# Reading an interface one replacement at a time: a minibinder against a TOPRIM domain protein

A tyrosine stands on the target's surface between acidic and basic neighbours, offering both an aromatic ring and a polar hydroxyl. It belongs to a TOPRIM domain-containing protein from Geoglobus, and the sequence used here may be only one domain of it. The partner is a 64-residue minibinder made of helices. Structures and binding verdicts alike come from computation: each label rests on how the interface looks in a predicted model, and nothing here has been measured.

Target sequence: MIGLREFEKLLRLIEELRIESESGAVILVEGRKDTIALRKLGVRGEIIETSTTSNHSIFDAVGERKVVIFTDWDNKGKKLKTRLSELFRNADTGIWDGVSAITGRYIHSVEELPDFIESLYIHHRKRM

Starting binder: MLTVSEAKARAYEIFQSARGGSAEELREAIRQSEDLMRQFPDNPRFEIAVLSPILKLKELLAEQ

The tyrosine is the target's Y121. Around it lie I117, E118 and R125 on one helix, and L11, R12, E15, R18, I19 and E22 on other helical surface. The site is thus a few greasy patches set among many charges.

In the starting design, the binder's helix 3 does most of the work. Its E47, I48 and L51 meet Y121, L51 and L55 cover L11, and K56 and E59 form salt bridges with E16 and R12. Helix 1 adds Y12 against E22 and F15 against I19. Each design below changes the best design so far; before reading on from its heading, try to guess the outcome.

## A49Q

Set against the best design so far, A49Q is predicted to be better, and it is carried forward. Position 49 lies on helix 3, where the binder's backbone hydrogen-bonds to the target's R18. That bond stays, and the new glutamine side chain adds one to the backbone of K40. A likely reason is that alanine has no polar group to offer there, while glutamine does.

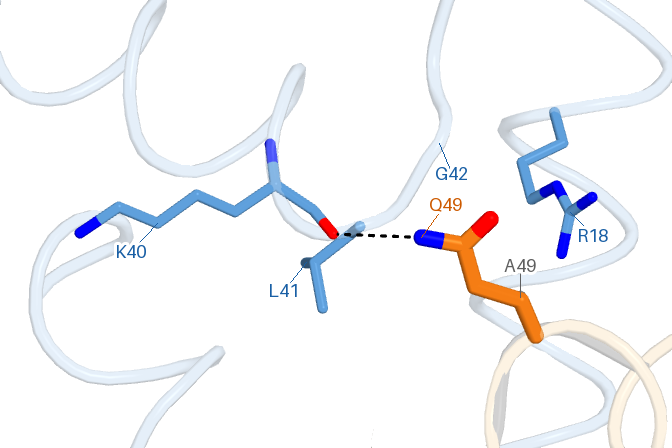
Close-up of A49Q with the target's R18, K40, L41 and G42; the old side chain is gray, the new one orange and the target's residues blue. Only one of the repeated predictions is pictured each time, with dashes for its possible hydrogen bonds; only those that persist from model to model count as bonds in the text.

## Y12M + R19Q

Consider Y12M + R19Q. Relative to the best design so far, the predicted affinity is neither raised nor lowered, so neither replacement is kept. On helix 1, Y12 packs against the target's E22 and hydrogen-bonds to it; M12 packs on R44 instead. In the loop, R19 has only slight contact with I19 and S23, and Q19 holds nothing steadily. Perhaps the new packing offsets the lost hydrogen bond, but the pair cannot separate the two effects.

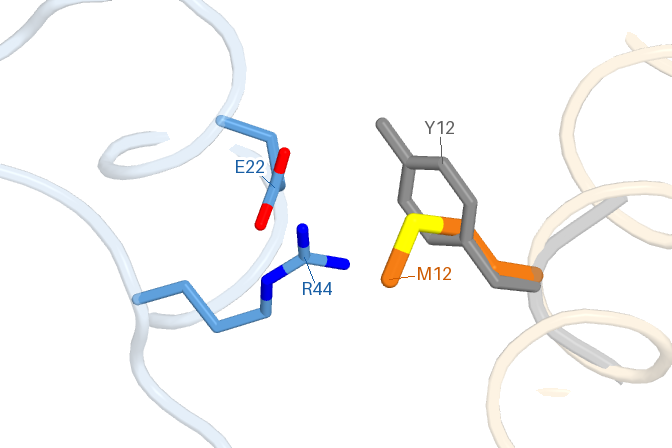
Close-up of Y12M with the target's E22 and R44.

## P53S

P53S: a far better binder, by prediction, and the replacement is kept. Position 53 is in helix 3, facing the target's E15. Proline packs on E15, whereas serine hardly meets it. Nearby, R45 now packs on K40, and Q49 packs on R18 but gives up its hydrogen bond to K40's backbone. These contacts do not account for so large a gain. One possibility is that proline, which lacks a backbone N–H, suits the middle of a helix poorly.

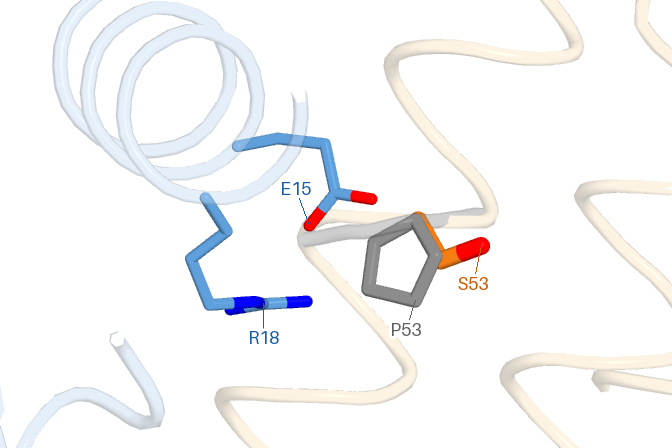
Close-up of P53S with the target's E15 and R18.

## Y12E + P44Y

For Y12E + P44Y, relative to the best design so far, predicted binding deteriorates severely, and both replacements are dropped. Y12 had packed on the target's E22, and P44, at the start of helix 3, on E118. The model gives no trustworthy placement for the new pair, so its contacts cannot be read. A glutamate at 12 would bring negative charge towards E22, which may contribute, but the blame cannot be divided.

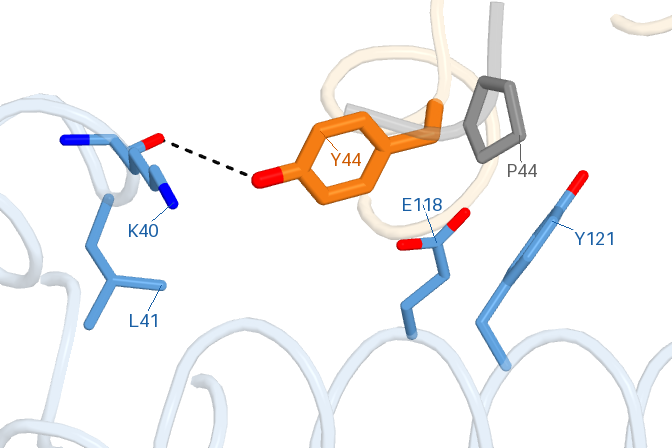
Close-up of P44Y with the target's K40, L41, E118 and Y121.

## Y12W + P44N

Compared with the best design so far, Y12W + P44N is predicted to be better, and both replacements are carried forward. W12 reaches the target's I19 as well as E22. N44 packs on E118 and Y121 and hydrogen-bonds to E118 and R125, where proline only packed on E118. S53 also gains a hydrogen bond to E15, while M37 loses its packing on Y121. A larger aromatic and a polar side chain both seem to suit this mixed surface, though their shares are unknown.

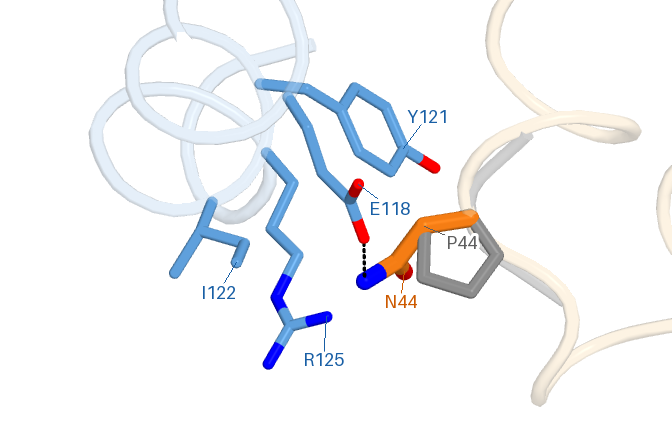
Close-up of P44N with the target's E118, Y121, I122 and R125.

## E47Q

Consider E47Q. Its predicted affinity for the target is neither raised nor lowered relative to the best design so far, and E47 stays. On helix 3, E47 packs on the target's Y121 and hydrogen-bonds to it. Q47 keeps the packing but loses that bond, and N44 loses its bond to R125. F15 gains packing on E15. The retained packing on Y121 may be what matters most here.

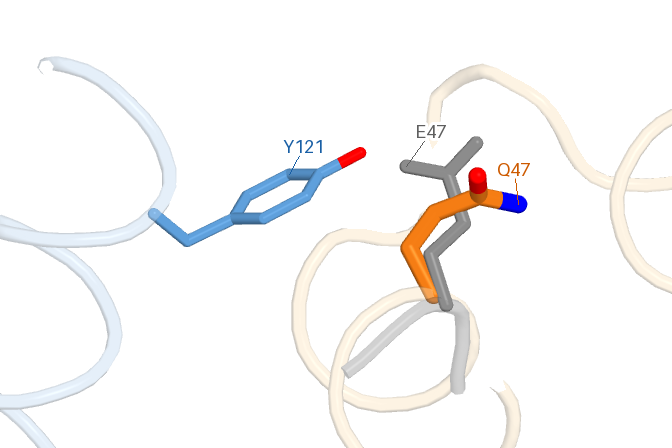
Close-up of E47Q with the target's Y121.

## R45P + E59M

R45P + E59M: a far worse binder, as modelled, and neither replacement is kept. R45 forms salt bridges with the target's D115 and E118 while packing on K40, a like charge. E59, further along helix 3, pairs with R12 but sits near the like-charged E16. The pair removes both charged side chains, and the model cannot settle on a reliable pose. Losing those salt bridges may hurt, but this design cannot say which replacement matters.

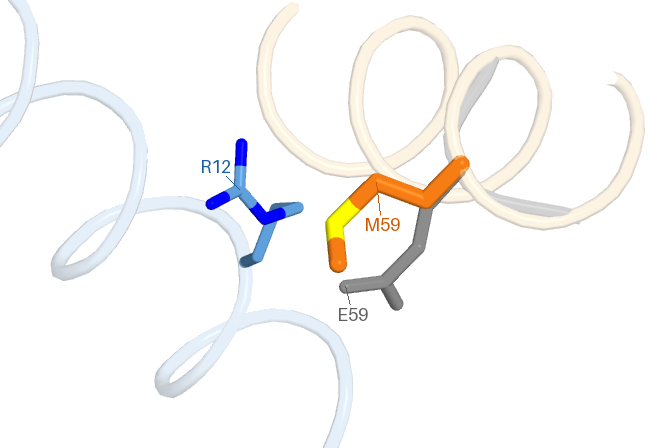
Close-up of E59M, laid onto the earlier design's pose, with the target's R12.

## Q49M + L51I

For Q49M + L51I, relative to the best design so far, predicted binding persists unchanged, and the replacements are not carried forward. Q49 packs on the target's R18; M49 has only light contact with E15 and R18. L51 covers L11, Y121 and M128, while I51 keeps only Y121. The shared nonpolar character of leucine and isoleucine may soften the change, although the contacts alone would suggest some loss.

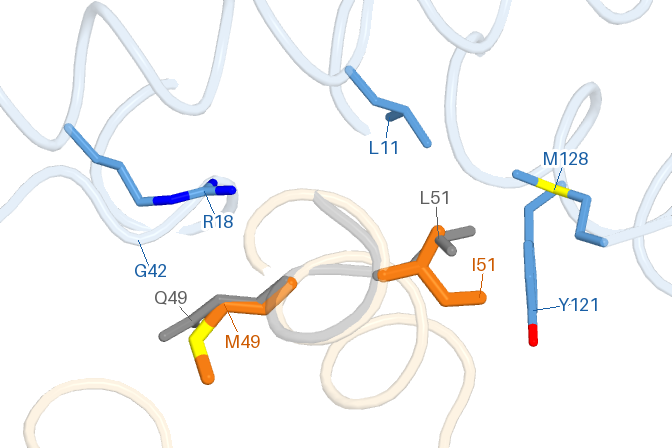
Close-up of L51I and Q49M with the target's L11, R18, G42, Y121 and M128.

## W12Y + S52V

Measured against the best design so far, W12Y + S52V is predicted to be far worse, so W12 and S52 remain. Y12 hydrogen-bonds to the target's E22 but no longer packs on I19. In the middle of helix 3, V52 keeps S52's packing on L11 and E15 and adds R18. Elsewhere S53 loses its bond to E15, and L55 its packing on R12. Y12's smaller ring and V52's extra bulk are both possible causes.

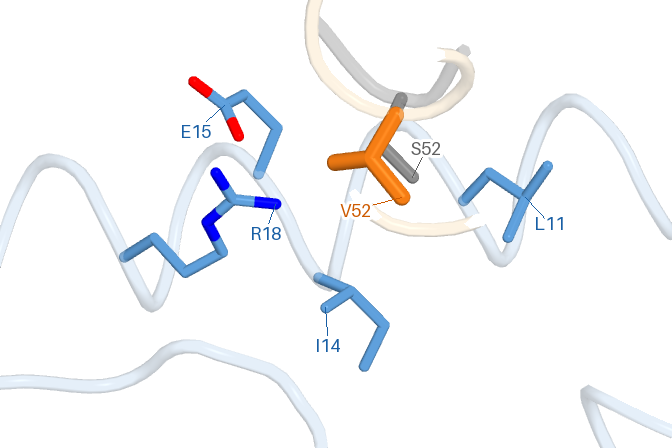
Close-up of S52V with the target's L11, I14, E15 and R18.

## S52Y

Consider S52Y. Relative to the best design so far, the affinity of this binder is predicted to be greatly lowered, and S52 stays. Serine packs on the target's L11 and E15. Tyrosine packs on I117 and Y121, and the whole binder settles in a different pose. The simplest inference is that so large a side chain does not fit where serine sat.

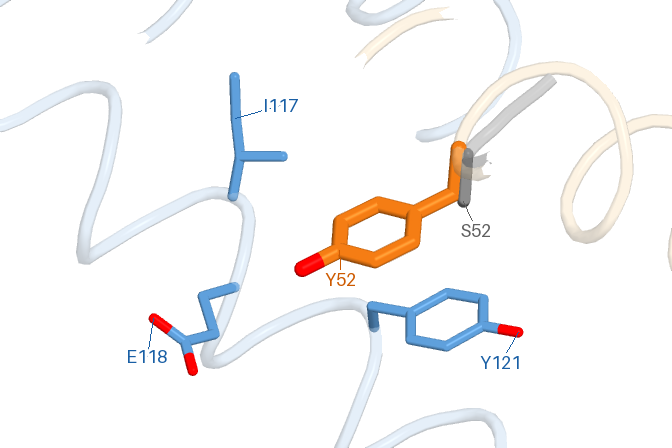
Close-up of S52Y, the old binder laid onto the new pose, with the target's I117, E118 and Y121.

## S52L

S52L: a worse binder, by prediction, and it is set aside. L52 keeps the packing on the target's L11 and E15 and adds I14 and R18. Q49 even regains its hydrogen bond to K40's backbone. The design has more contacts, yet the prediction falls. Bulk at this position may cost more than the added packing returns.

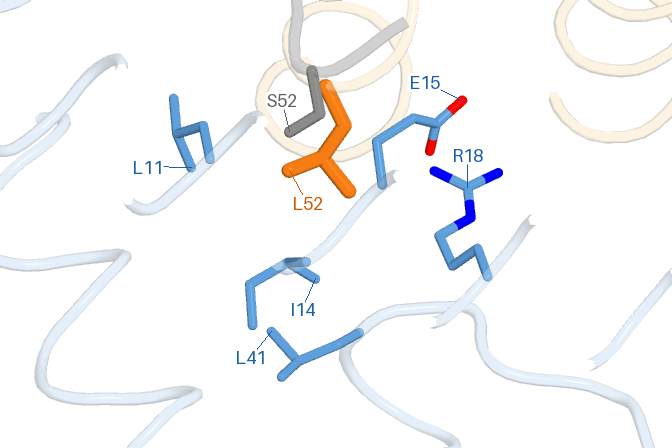
Close-up of S52L with the target's L11, I14, E15, R18 and L41.

## E59Q

For E59Q, relative to the best design so far, predicted binding persists unchanged, and E59 is retained. E59 packs on the target's R12 and forms a salt bridge with it, while lying near the like-charged E16. Q59 keeps the packing and gives up the charge. The lost attraction and the relieved repulsion may roughly cancel.

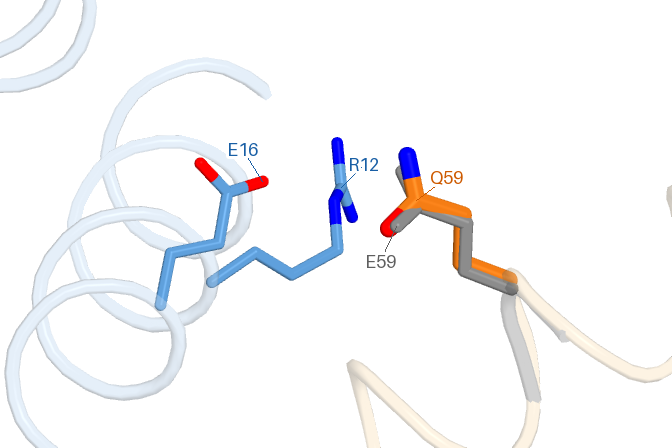
Close-up of E59Q with the target's R12 and E16.

## E59D

Against the best design so far, E59D is predicted to be equivalent, so it is not adopted. The shorter D59 still packs on the target's R12 and keeps the salt bridge, without the close approach to E16. K56 also gains packing on R12. With the charge preserved, the small change in length seems to matter little.

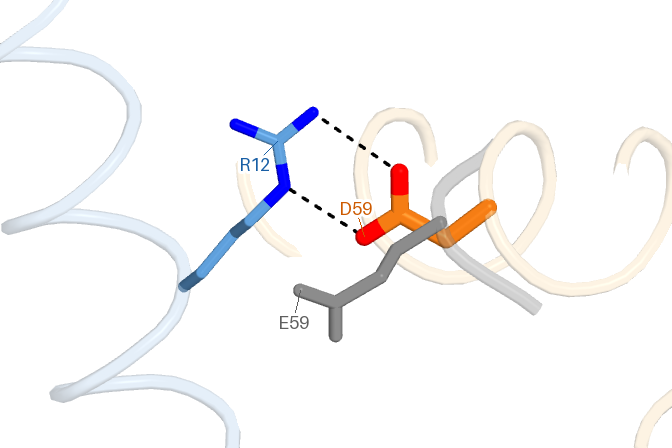
Close-up of E59D with the target's R12.

## N44E + S53N

Consider N44E + S53N. The predicted affinity is lowered relative to the best design so far, and neither replacement is kept. E44 forms a salt bridge with the target's R125 but also sits close to E118, a like charge, where N44 had hydrogen-bonded to both. N53 bonds to R18 instead of E15, and S52 loses its packing on L11. Repulsion from E118 is a plausible cost, but the second replacement clouds the case.

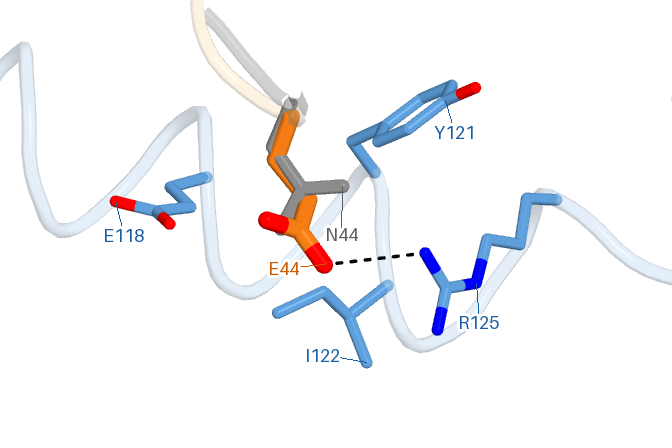
Close-up of N44E with the target's E118, Y121, I122 and R125.

## W12Y + I48Y

W12Y + I48Y: a worse binder, as predicted, and both replacements are dropped. Y12 again bonds to the target's E22 and loses I19. On helix 3, I48 packs on I117, E118 and Y121; Y48 keeps these, adds L11 and L41, and hydrogen-bonds to P114's backbone. Those gains do not rescue the design. The smaller aromatic at 12 may be part of the cost.

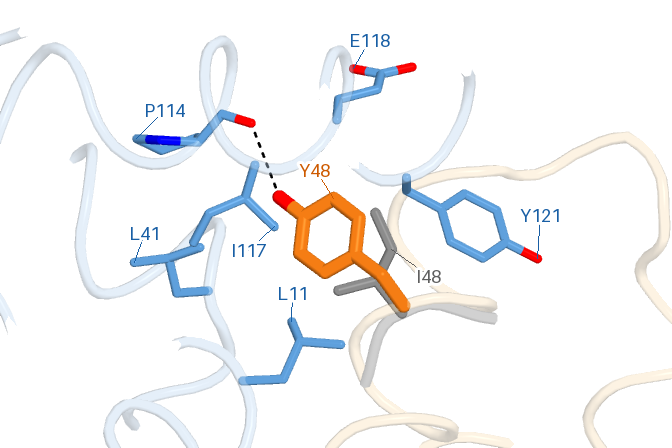
Close-up of I48Y with the target's L11, L41, P114, I117, E118 and Y121.

## S52N

For S52N, relative to the best design so far, predicted binding deteriorates severely, and serine stays. N52 packs on the same target residues, L11 and E15, while F15 gains E15 and R19 gains I19. Nothing in these contacts explains the drop. Asparagine is polar like serine but larger, so size is again a reasonable suspect.

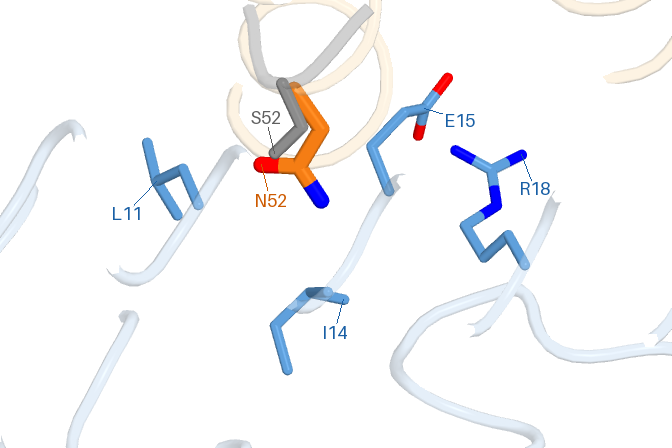
Close-up of S52N with the target's L11, I14, E15 and R18.

## F15A + Q16L

Next to the best design so far, F15A + Q16L is predicted to be better, and both replacements are carried forward. On helix 1, F15 packs on the target's I19, and A15 gives that up. Q16 touches nothing steadily, while L16 packs on E22. W12 now also packs on E15 and hydrogen-bonds to E22, and R19 forms a salt bridge with E16. Trimming one side chain may let its neighbours engage more fully, but the pair does not show which change helps.

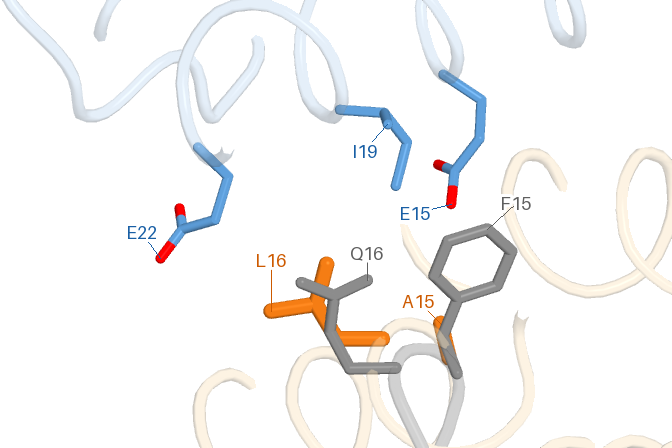
Close-up of F15A and Q16L with the target's E15, I19 and E22.

## W12F + S53N

Consider W12F + S53N. Relative to the best design so far, the predicted affinity is greatly lowered, and both positions keep their residues. F12 still packs on the target's E15, R18, I19 and E22, but loses R44 and the hydrogen bond to E22. N53 packs on E15 without S53's hydrogen bond. Phenylalanine has no polar group to replace tryptophan's N–H, which may be one part of the loss.

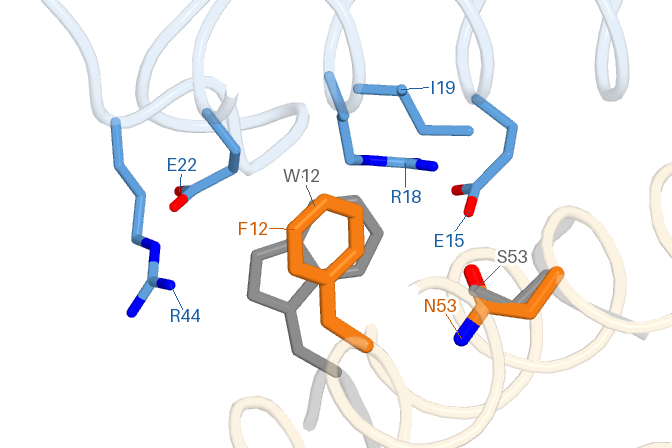
Close-up of W12F and S53N with the target's E15, R18, I19, E22 and R44.

## A15V + R19L

A15V + R19L: no change in predicted binding, so A15 and R19 remain. V15 makes as little of the target's E15 as alanine did. L19 keeps the packing on I19 but loses R19's salt bridge with E16, and E59 again lies near that like charge. The salt bridge may therefore add little, unless valine hides its loss.

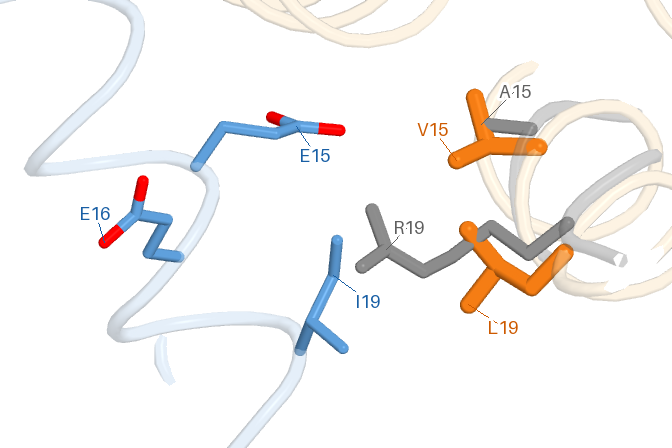
Close-up of R19L and A15V with the target's E15, E16 and I19.

## The final design

The best design overall carries Y12W, F15A, Q16L, P44N, A49Q and P53S, and is predicted to be far better than the starting one.

Final binder: MLTVSEAKARAWEIALSARGGSAEELREAIRQSEDLMRQFPDNNRFEIQVLSSILKLKELLAEQ

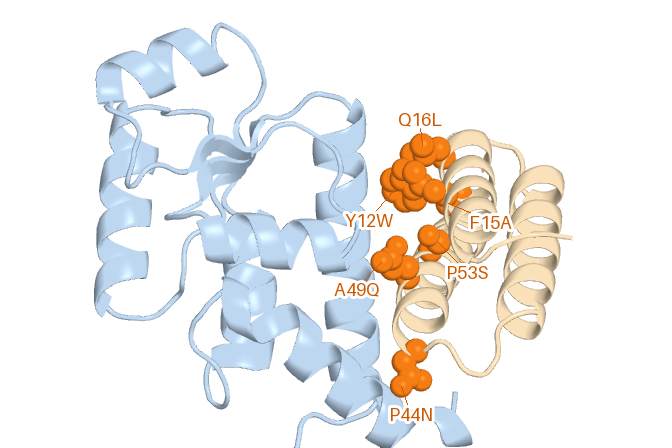
The whole final complex, with the target pale blue, the binder pale orange and the side chains that differ from the start shown as orange spheres.

## What this target wants from a binder

The predictions favor a helix 3 that lays nonpolar side chains over the target's L11, I117 and Y121, with I48, L51 and L55 in that role. Around them, polar groups should answer the charges: N44 towards E118 and R125, S53 towards E15, and K56 towards E16.

Position 52 gives the steadiest lesson: keep it small. Asparagine, leucine and tyrosine each fall when tried alone, and valine falls in a pair, even where contacts are kept or gained. At 53, serine is clearly favored over proline; asparagine appears only in losing pairs.

On helix 1, position 12 favors tryptophan, which combines a broad aromatic surface with a polar group near E22. Tyrosine and phenylalanine lose in its place, though always beside a second replacement. A small residue at 15 and a nonpolar one at 16 are favored together, not proven separately.

Some positions are forgiving. E59 accepts glutamine or aspartate, E47 accepts glutamine, and glutamine at 49 improves on alanine. What to avoid is bulk at 52 and, more tentatively, negative charge facing E22 or E118. Extra contacts alone are no guarantee of a better prediction.